Researcher: How does an antibody grip a surface where exposed aromatic rings sit among threonines, backbone hydrogen-bonding groups and acidic side chains? The target is a BRCT domain-containing protein from Bacillaceae.

Target: MKENHSIAGKNFVITGRLSKTRREVASEIIANGGNMMGAVTAKTDYLIIGQRFGNTKTSAAFRHGTYTITEDELYKMIEKEY

Starting Fv: VH: QVQLQESGPGLVAPSQSLSITCTVSGFSLTSAEINWVRQPPGKGLEWLGMILRDGSTYYNSALKSRLSISKDNSKSQVFLKMNSLHTDDTARYYCARARSQTMLYWGQGTTVTVSS VL: DIVLTQSPASLSASVGETVTITCRASGNVIYRLAWYQQKQGKSPQLLVYYIKNLLDGVPSRFSGSGSGTQYSLKINSLQPDDFGSYYCQHFRGPYTFGGGTKLEIK

Predicted starting complex, target first:
């Protein structure tokens, strides 16, 4: 269930373990015009949730109503940017 | 204060259509995702469908051919329509607002009985 | 569609006991699993979101866990206020609820 989403100009935070390294994922986001943040704030557009995630970023995302996505969903967003 | 309230017909005959209105307050429908859930007497919860902020809709696969969800943002109302009712459609019908894709705020629900 | 199978369907336990309700998914829900409590005659209430995050105000004796296709809700030191029905729900693809678990206090 998702609306249309784009990467350019959007702020991303990662929590948990992804199938690729955080550096690899961050590089893909930056290459598509997105920005990486270290913490979820009101300015965060997307929280990417991986395995074994902690509660700090997910509770902040819930409080701010931040949109959450999987790694796979991120890559679908990236594919559409191409 | 986030509030949702369902209003429906109470009693409906089989083969007719059901229309339920969810009236919301304390938030704008342009910034919210609304879900519909029903519960037959003594049974579990069944998700019916949702309407997203942009008006896109998604439905329970088993019920999709009979369901329609729409909204009027200016009236703060979300509408559920179900066609071709049977007695199995007797249930309490809820609308609920999601926060981060979970149903945080629920209405009280309205009971619909499908009977001759 | 991902199907959720809850067990047990009903459970009786005494105050002070620890109980565990399970939810098995037919596919990986990743992080998209929530738990709801429903007391008799009331609307469902969110307890746990994202597998393990407790909603503010939910007692810490509740805990959620799991990964992949296997999930659990655990209630330590069961209190009289905890009886009712519990539902897991996923939100990966079309949403579905588990069949529910009715928790009765002996």
């Amino acid at each position: 269930m998702k609306e249309n989403h784009s990467i350019a100009g959007k702020n991303f935070v990662i929590t948990g373990r992804l199938s690729k390294t955080r550096r690899e994922v961050a590089s893909e986001i930056i290459a598509n015009g997105g920005n990486m943040m270290g913490a979820v704030t009101a300015k965060t557009d997307y929280l990417i949730i991986g395995q074994r995630f902690g509660n700090t970023k997910t509770s902040a995302a819930f409080r701010h109503g931040t949109y959450t996505i999987t790694e796979d969903e991120l890559y679908k967003m990236i594919e559409k940017e191409y | 204060q986030v509030q949702l309230q369902e209003s429906g017909p109470g009693l409906v005959a089989p083969s007719q259509s059901l229309s339920i209105t969810c009236t919301v307050s304390g938030f704008s429908l342009t910034s919210a995702e609304i879900n519909w859930v029903r519960q037959p007497p003594g049974k579990g919860l069944e998700w019916l469908g949702m309407i997203l902020r942009d008006g896109s809709t998604y439905y329970n696969s088993a019920l999709k051919s009979r369901l329609s969800i729409s909204k009027d943002n200016s009236k703060s109302q979300v509408f559920l329509k179900m066609n071709s009712l049977h007695t199995d459609d007797t249930a309490r019908y809820y609308c609920a607002r999601a926060r981060s894709q979970t149903m945080l705020y629920w209405g009280q629900g309205t009971t619909v009985t499908v009977s001759s | 569609d991902i199907v959720l199978t809850q067990s047990p369907a009903s459970l009786s336990a005494s105050v002070g006991e620890t109980v565990t309700i399970t939810c098995r998914a037919s596919g990986n829900v990743i992080y998209r699993l929530a738990w709801y409590q429903q007391k008799q005659g009331k609307s469902p209430q969110l307890l746990v979101y994202y597998i393990k995050n407790l909603l503010d105000g939910v007692p810490s004796r509740f805990s959620g866990s799991g990964s992949g296709t296997q999930y659990s809700l655990k209630i330590n030191s069961l209190q009289p206020d905890d009886f009712g029905s519990y539902y897991c729900q996923h939100f990966r693809g079309p949403y579905t609820f588990g069949g529910g678990t009715k928790l009765e206090i002996k």

Modeller: All structures and outcomes here are computed, not measured. Numbering is sequential along each chain; binder residues carry VH or VL, and the rest are the target's.

Researcher: VH Y58 touches M1, while VL Y31 in CDR-L1 lies against I49, F53, T68, I69 and T70, hydrogen-bonding to T68 and I69. Which way does affinity move with VH Y58->N + VL Y31->N?

Modeller: Downward, in the prediction. No reliable pose emerges, and this mutant cannot separate the two substitutions.

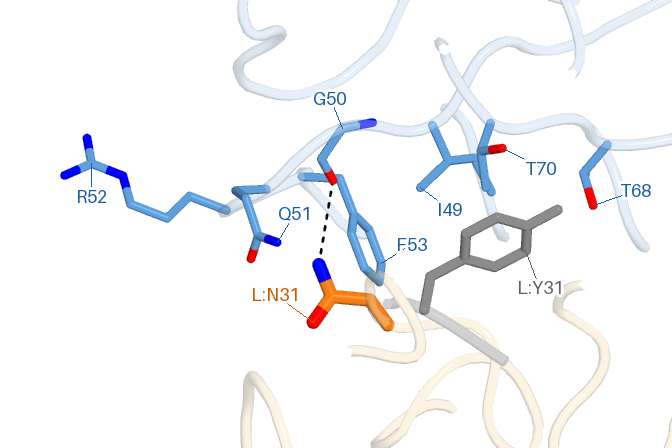
VL Y31->N near I49, F53, T68 and T70, with the old side chain gray, the new one orange and target residues blue. In every panel, a dashed line is a polar contact in that particular model; some don't hold up in repeat predictions, and the text doesn't count them.

Researcher: Framework residue VL Y49 rests against F62 on a target helix. What is the expected effect of VL Y49->L?

Modeller: It is expected to diminish binding greatly. The pose is uncertain, but leucine probably cannot replace a broad ring against F62.

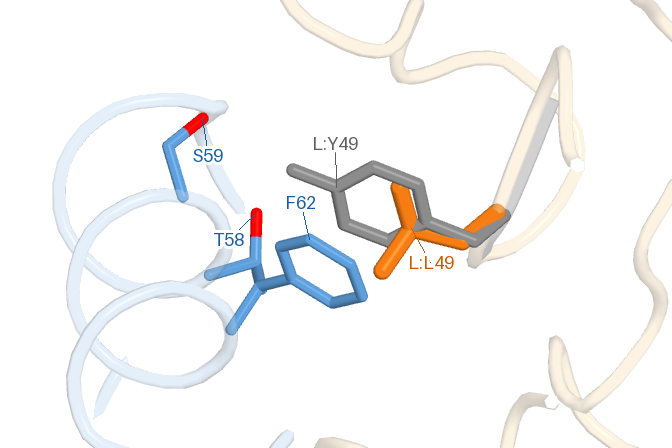
VL Y49->L beside T58, S59 and F62.

Researcher: VL N53 in CDR-L2 hydrogen-bonds to T58. What happens with VL N53->E?

Modeller: Predicted affinity falls, with no dependable pose. A longer, charged side chain may fit that hydrogen bond poorly.

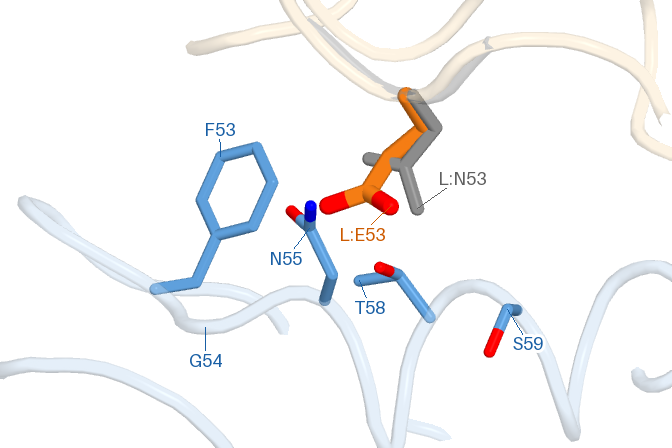
VL N53->E overlaid on the earlier pose, near N55, T58 and S59.

Researcher: What does VL Y31->N alone do, given the tyrosine's reach from I49 and F53 to the T68 strand?

Modeller: It lowers predicted affinity. The new contacts are unresolved, but asparagine is presumably too small to span that patch.

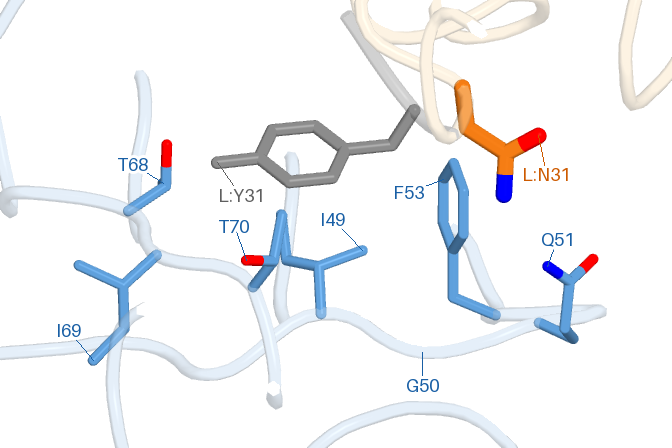
VL Y31->N overlaid on the earlier pose, near I49, F53 and T68.

Researcher: Returning to T58's hydrogen-bond partner, does VL N53->K bind more tightly than the best design so far?

Modeller: No, modelled binding is far weaker, without a settled pose. Both charges fare badly, suggesting that this spot prefers a short, neutral amide.

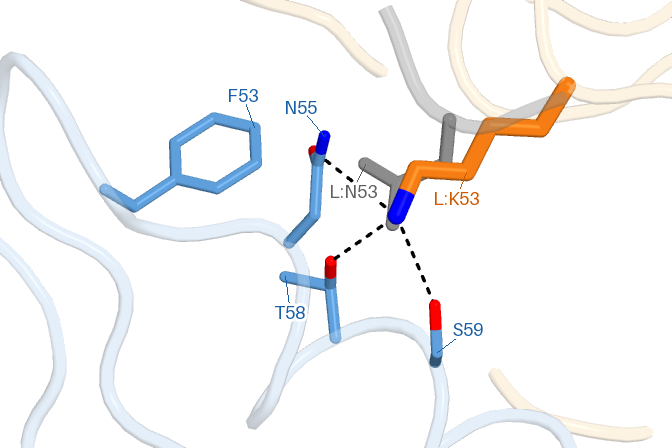
VL N53->K beside N55, T58 and S59.

Researcher: VH L52 in CDR-H2 touches E3. Does VH L52->W enhance binding?

Modeller: No, predicted binding is essentially unaltered, so leucine stays. Tryptophan contacts M1 and K2 instead, and VH D54 no longer sits near the like-charged E3. The exchange apparently brings little net benefit.

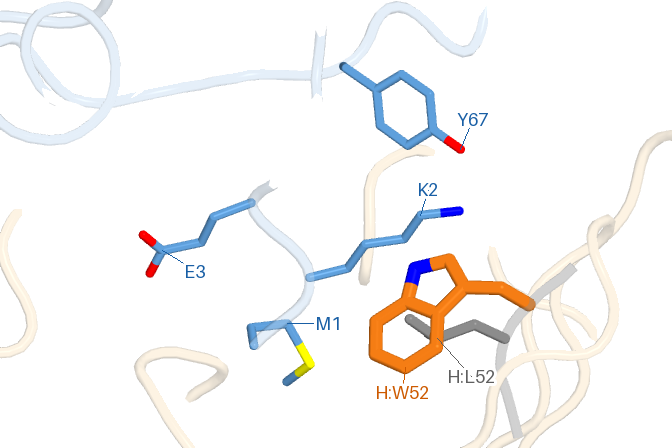
VH L52->W among M1, K2, E3 and Y67.

Researcher: VH R99 in CDR-H3 leans on F62. Which way does affinity move with VH R99->K?

Modeller: Downward, as computed, and the pose is unreliable. Keeping the positive charge is evidently not enough.

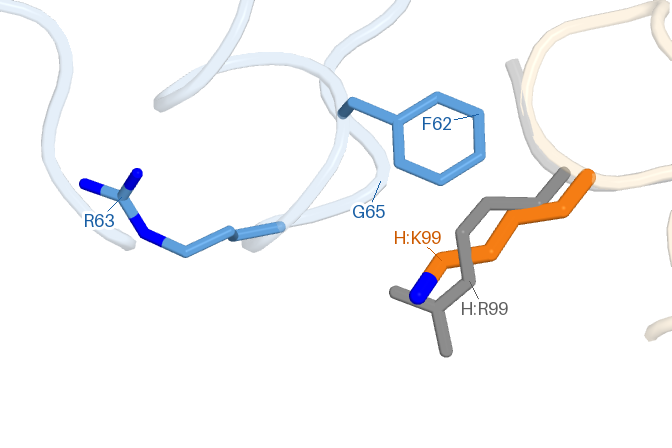
VH R99->K near F62, R63 and G65.

Researcher: At that same F62 contact, what is the expected effect of VH R99->M?

Modeller: It is expected to diminish binding. Methionine can suit aromatic neighbours, and without a trustworthy pose the loss is unexplained.

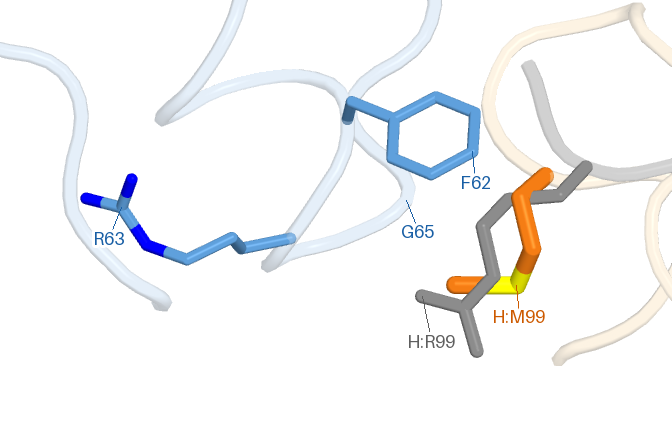
VH R99->M near F62, R63 and G65.

Researcher: VH Y58 in CDR-H2 contacts only M1. What happens with VH Y58->F?

Modeller: Predicted affinity falls sharply, with no clear pose. Only a hydroxyl is removed, and it has no modelled hydrogen bond to the target, so the contacts don't explain this.

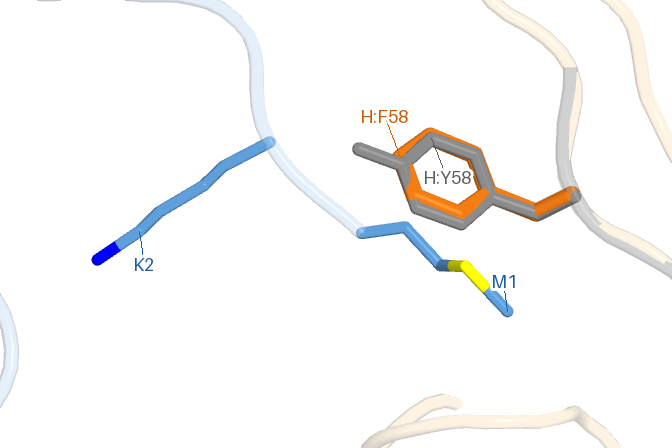
VH Y58->F overlaid on the earlier pose, near M1 and K2.

Researcher: VL R32 in CDR-L1 bonds to the T68 backbone and forms a salt bridge with E73; VL N53 bonds to T58. What does VL R32->L + VL N53->P do?

Modeller: It lowers predicted affinity. The pose shifts, leucine meets I49 and T68, and proline finds no steady partner. VH S100 gains a bond to the A61 backbone, and VH Q101 reaches Y67 and the T68 backbone, but VL Y31 loses its T68 bonds and VH Y58 leaves M1. The lost polar contacts may outweigh the gains, though neither substitution can be singled out.

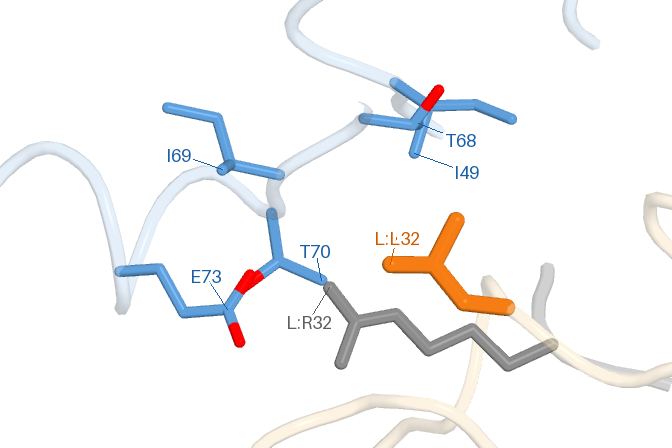
VL R32->L near I49, T68 and E73.

Researcher: Does VL R32->Q, replacing that same partner of T68 and E73, bind more tightly than the starting design?

Modeller: Yes, it is predicted to, and becomes the best design so far. Glutamine hydrogen-bonds to E73, and VH S100 and VH Q101 make the same new contacts, now with VL Y31's bonds intact. VH D54 leaves E3, and VH Y58 leaves M1. A shorter polar residue may admit CDR-H3 to the strand while still engaging E73.

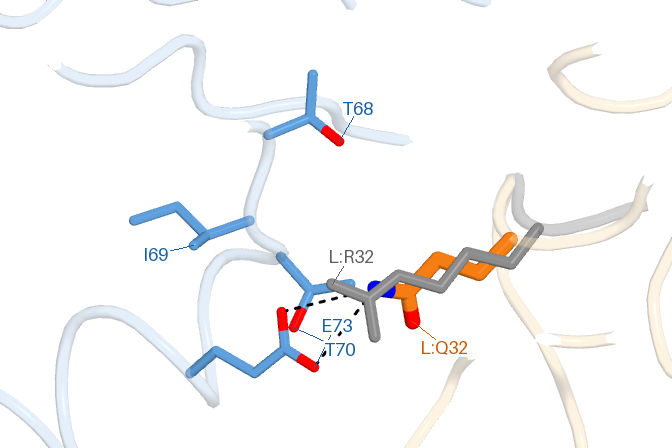
VL R32->Q near T68, T70 and E73.

Researcher: On that design, VL Y31 still covers its patch and bonds to the T68 and I69 backbone. Does VL Y31->W enhance binding?

Modeller: No, it reduces predicted binding. Tryptophan keeps the packing and the bond to T68's side chain, but loses both backbone bonds. VL Q32 also releases E73, VL I30 leaves T70 and VH L104 leaves F62. New contacts from VH L52 and VH R99 apparently don't compensate, suggesting that tyrosine's precise fit matters beyond aromatic bulk.

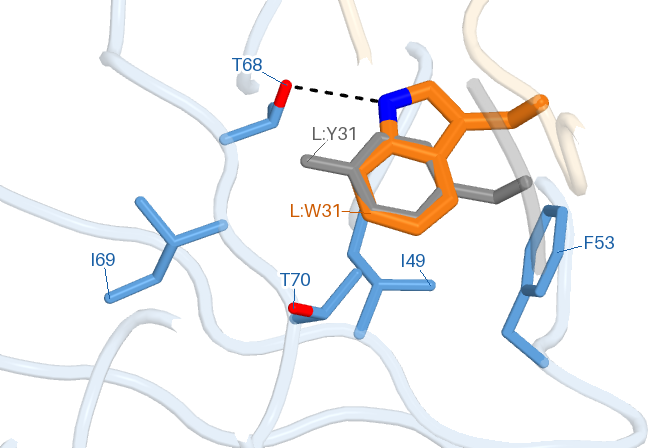
VL Y31->W against I49, F53, T68, I69 and T70.

Researcher: VL G93 and VL P94 in CDR-L3 have no stable target contacts. Which way does affinity move with VL G93->N + VL P94->L?

Modeller: Upward, by prediction, so both are carried forward. Asparagine hydrogen-bonds to K2 and leucine lies against it, as VH M50 and VH L52 now do. Surrounding this lysine probably helps, though the credit belongs to the pair.

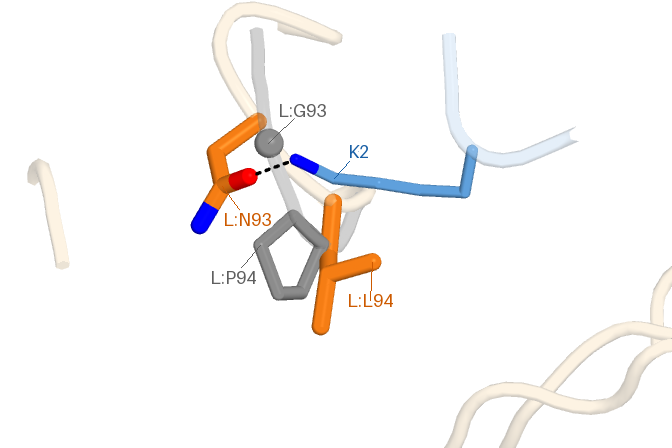
VL G93->N + VL P94->L beside K2.

Researcher: VL Y50 in CDR-L2 contacts F53, T58 and T68. What is the expected effect of VL Y50->N?

Modeller: It is expected to diminish binding greatly. Asparagine only grazes those residues. VL Y31 loses a bond to T68, VH M50 leaves K2, and VH R53 loses its E3 salt bridge. The ring likely fills the space between loop, helix and strand, steadying the wider interface.

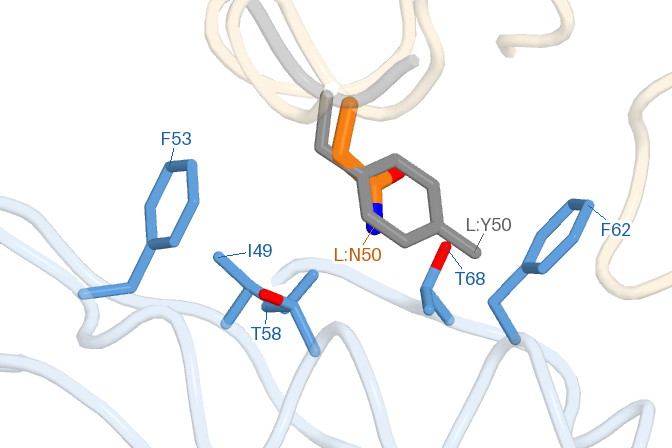
VL Y50->N near F53, T58 and T68.

Researcher: VH T102 in CDR-H3 just brushes F62. What happens with VH T102->I?

Modeller: Predicted affinity rises greatly, and the substitution is kept. Isoleucine presses against F62 and VH R99 gains G65, although VL L55 loses F62. Swapping a hydroxyl for more hydrocarbon plausibly covers the phenyl ring better.

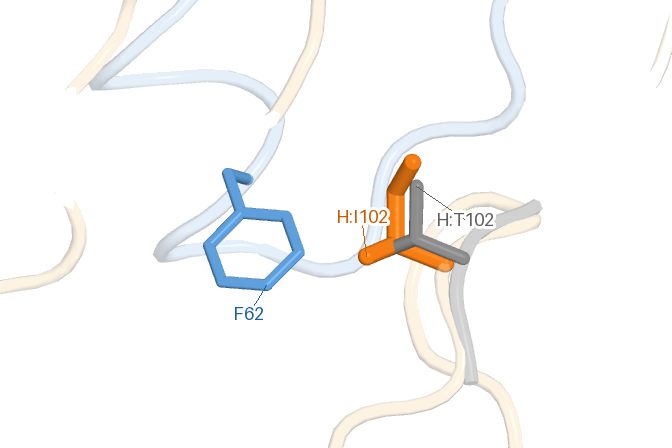
VH T102->I beside F62.

Researcher: With VH R99 now touching F62 and G65, what does VH R99->I do?

Modeller: Nothing meaningful; predicted affinity holds steady, and arginine stays. Isoleucine retains only F62. Charge seems dispensable here, but lysine and methionine were placed in a different background, so they aren't directly comparable.

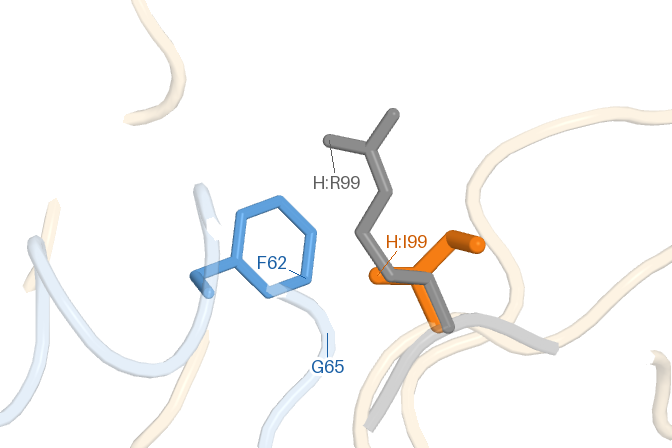
VH R99->I near F62 and G65.

Researcher: Which design is best overall?

Modeller: VH T102->I + VL R32->Q + VL G93->N + VL P94->L, which has a confidently modelled interface and is predicted to bind far better than the start.

Final Fv: VH: QVQLQESGPGLVAPSQSLSITCTVSGFSLTSAEINWVRQPPGKGLEWLGMILRDGSTYYNSALKSRLSISKDNSKSQVFLKMNSLHTDDTARYYCARARSQIMLYWGQGTTVTVSS VL: DIVLTQSPASLSASVGETVTITCRASGNVIYQLAWYQQKQGKSPQLLVYYIKNLLDGVPSRFSGSGSGTQYSLKINSLQPDDFGSYYCQHFRNLYTFGGGTKLEIK

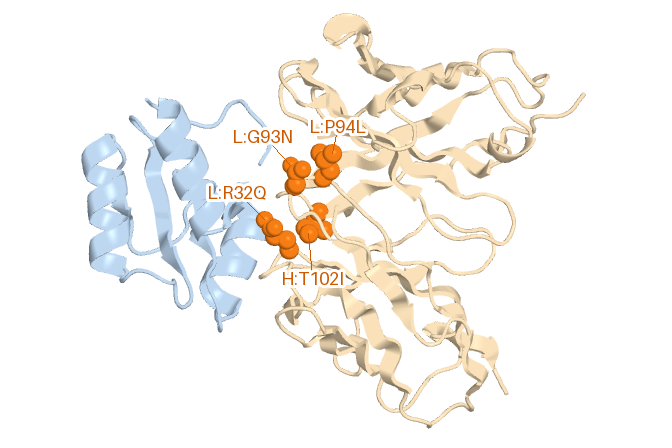
The final complex, with the target pale blue, the binder pale orange and side chains that differ from the start as orange spheres.

Researcher: What does this target want from a binder?

Modeller: The predictions favor a hydrophobic enclosure for F62, including VH I102 and aromatic VL Y49, and tyrosines at VL 31 and VL 50 over F53 and the T68 strand. They favor neutral amides at VL 53 for T58 and VL 32 for E73, with VH S100 and VH Q101 bonding to target backbone. VL N93 and VL L94 help as a pair, though their K2 contacts are not evident in the final model.

They argue against shrinking those VL tyrosines, enlarging VL Y31 or putting a charge at VL 53. Even conservative substitutions such as VH Y58->F and VH R99->K can cost predicted affinity.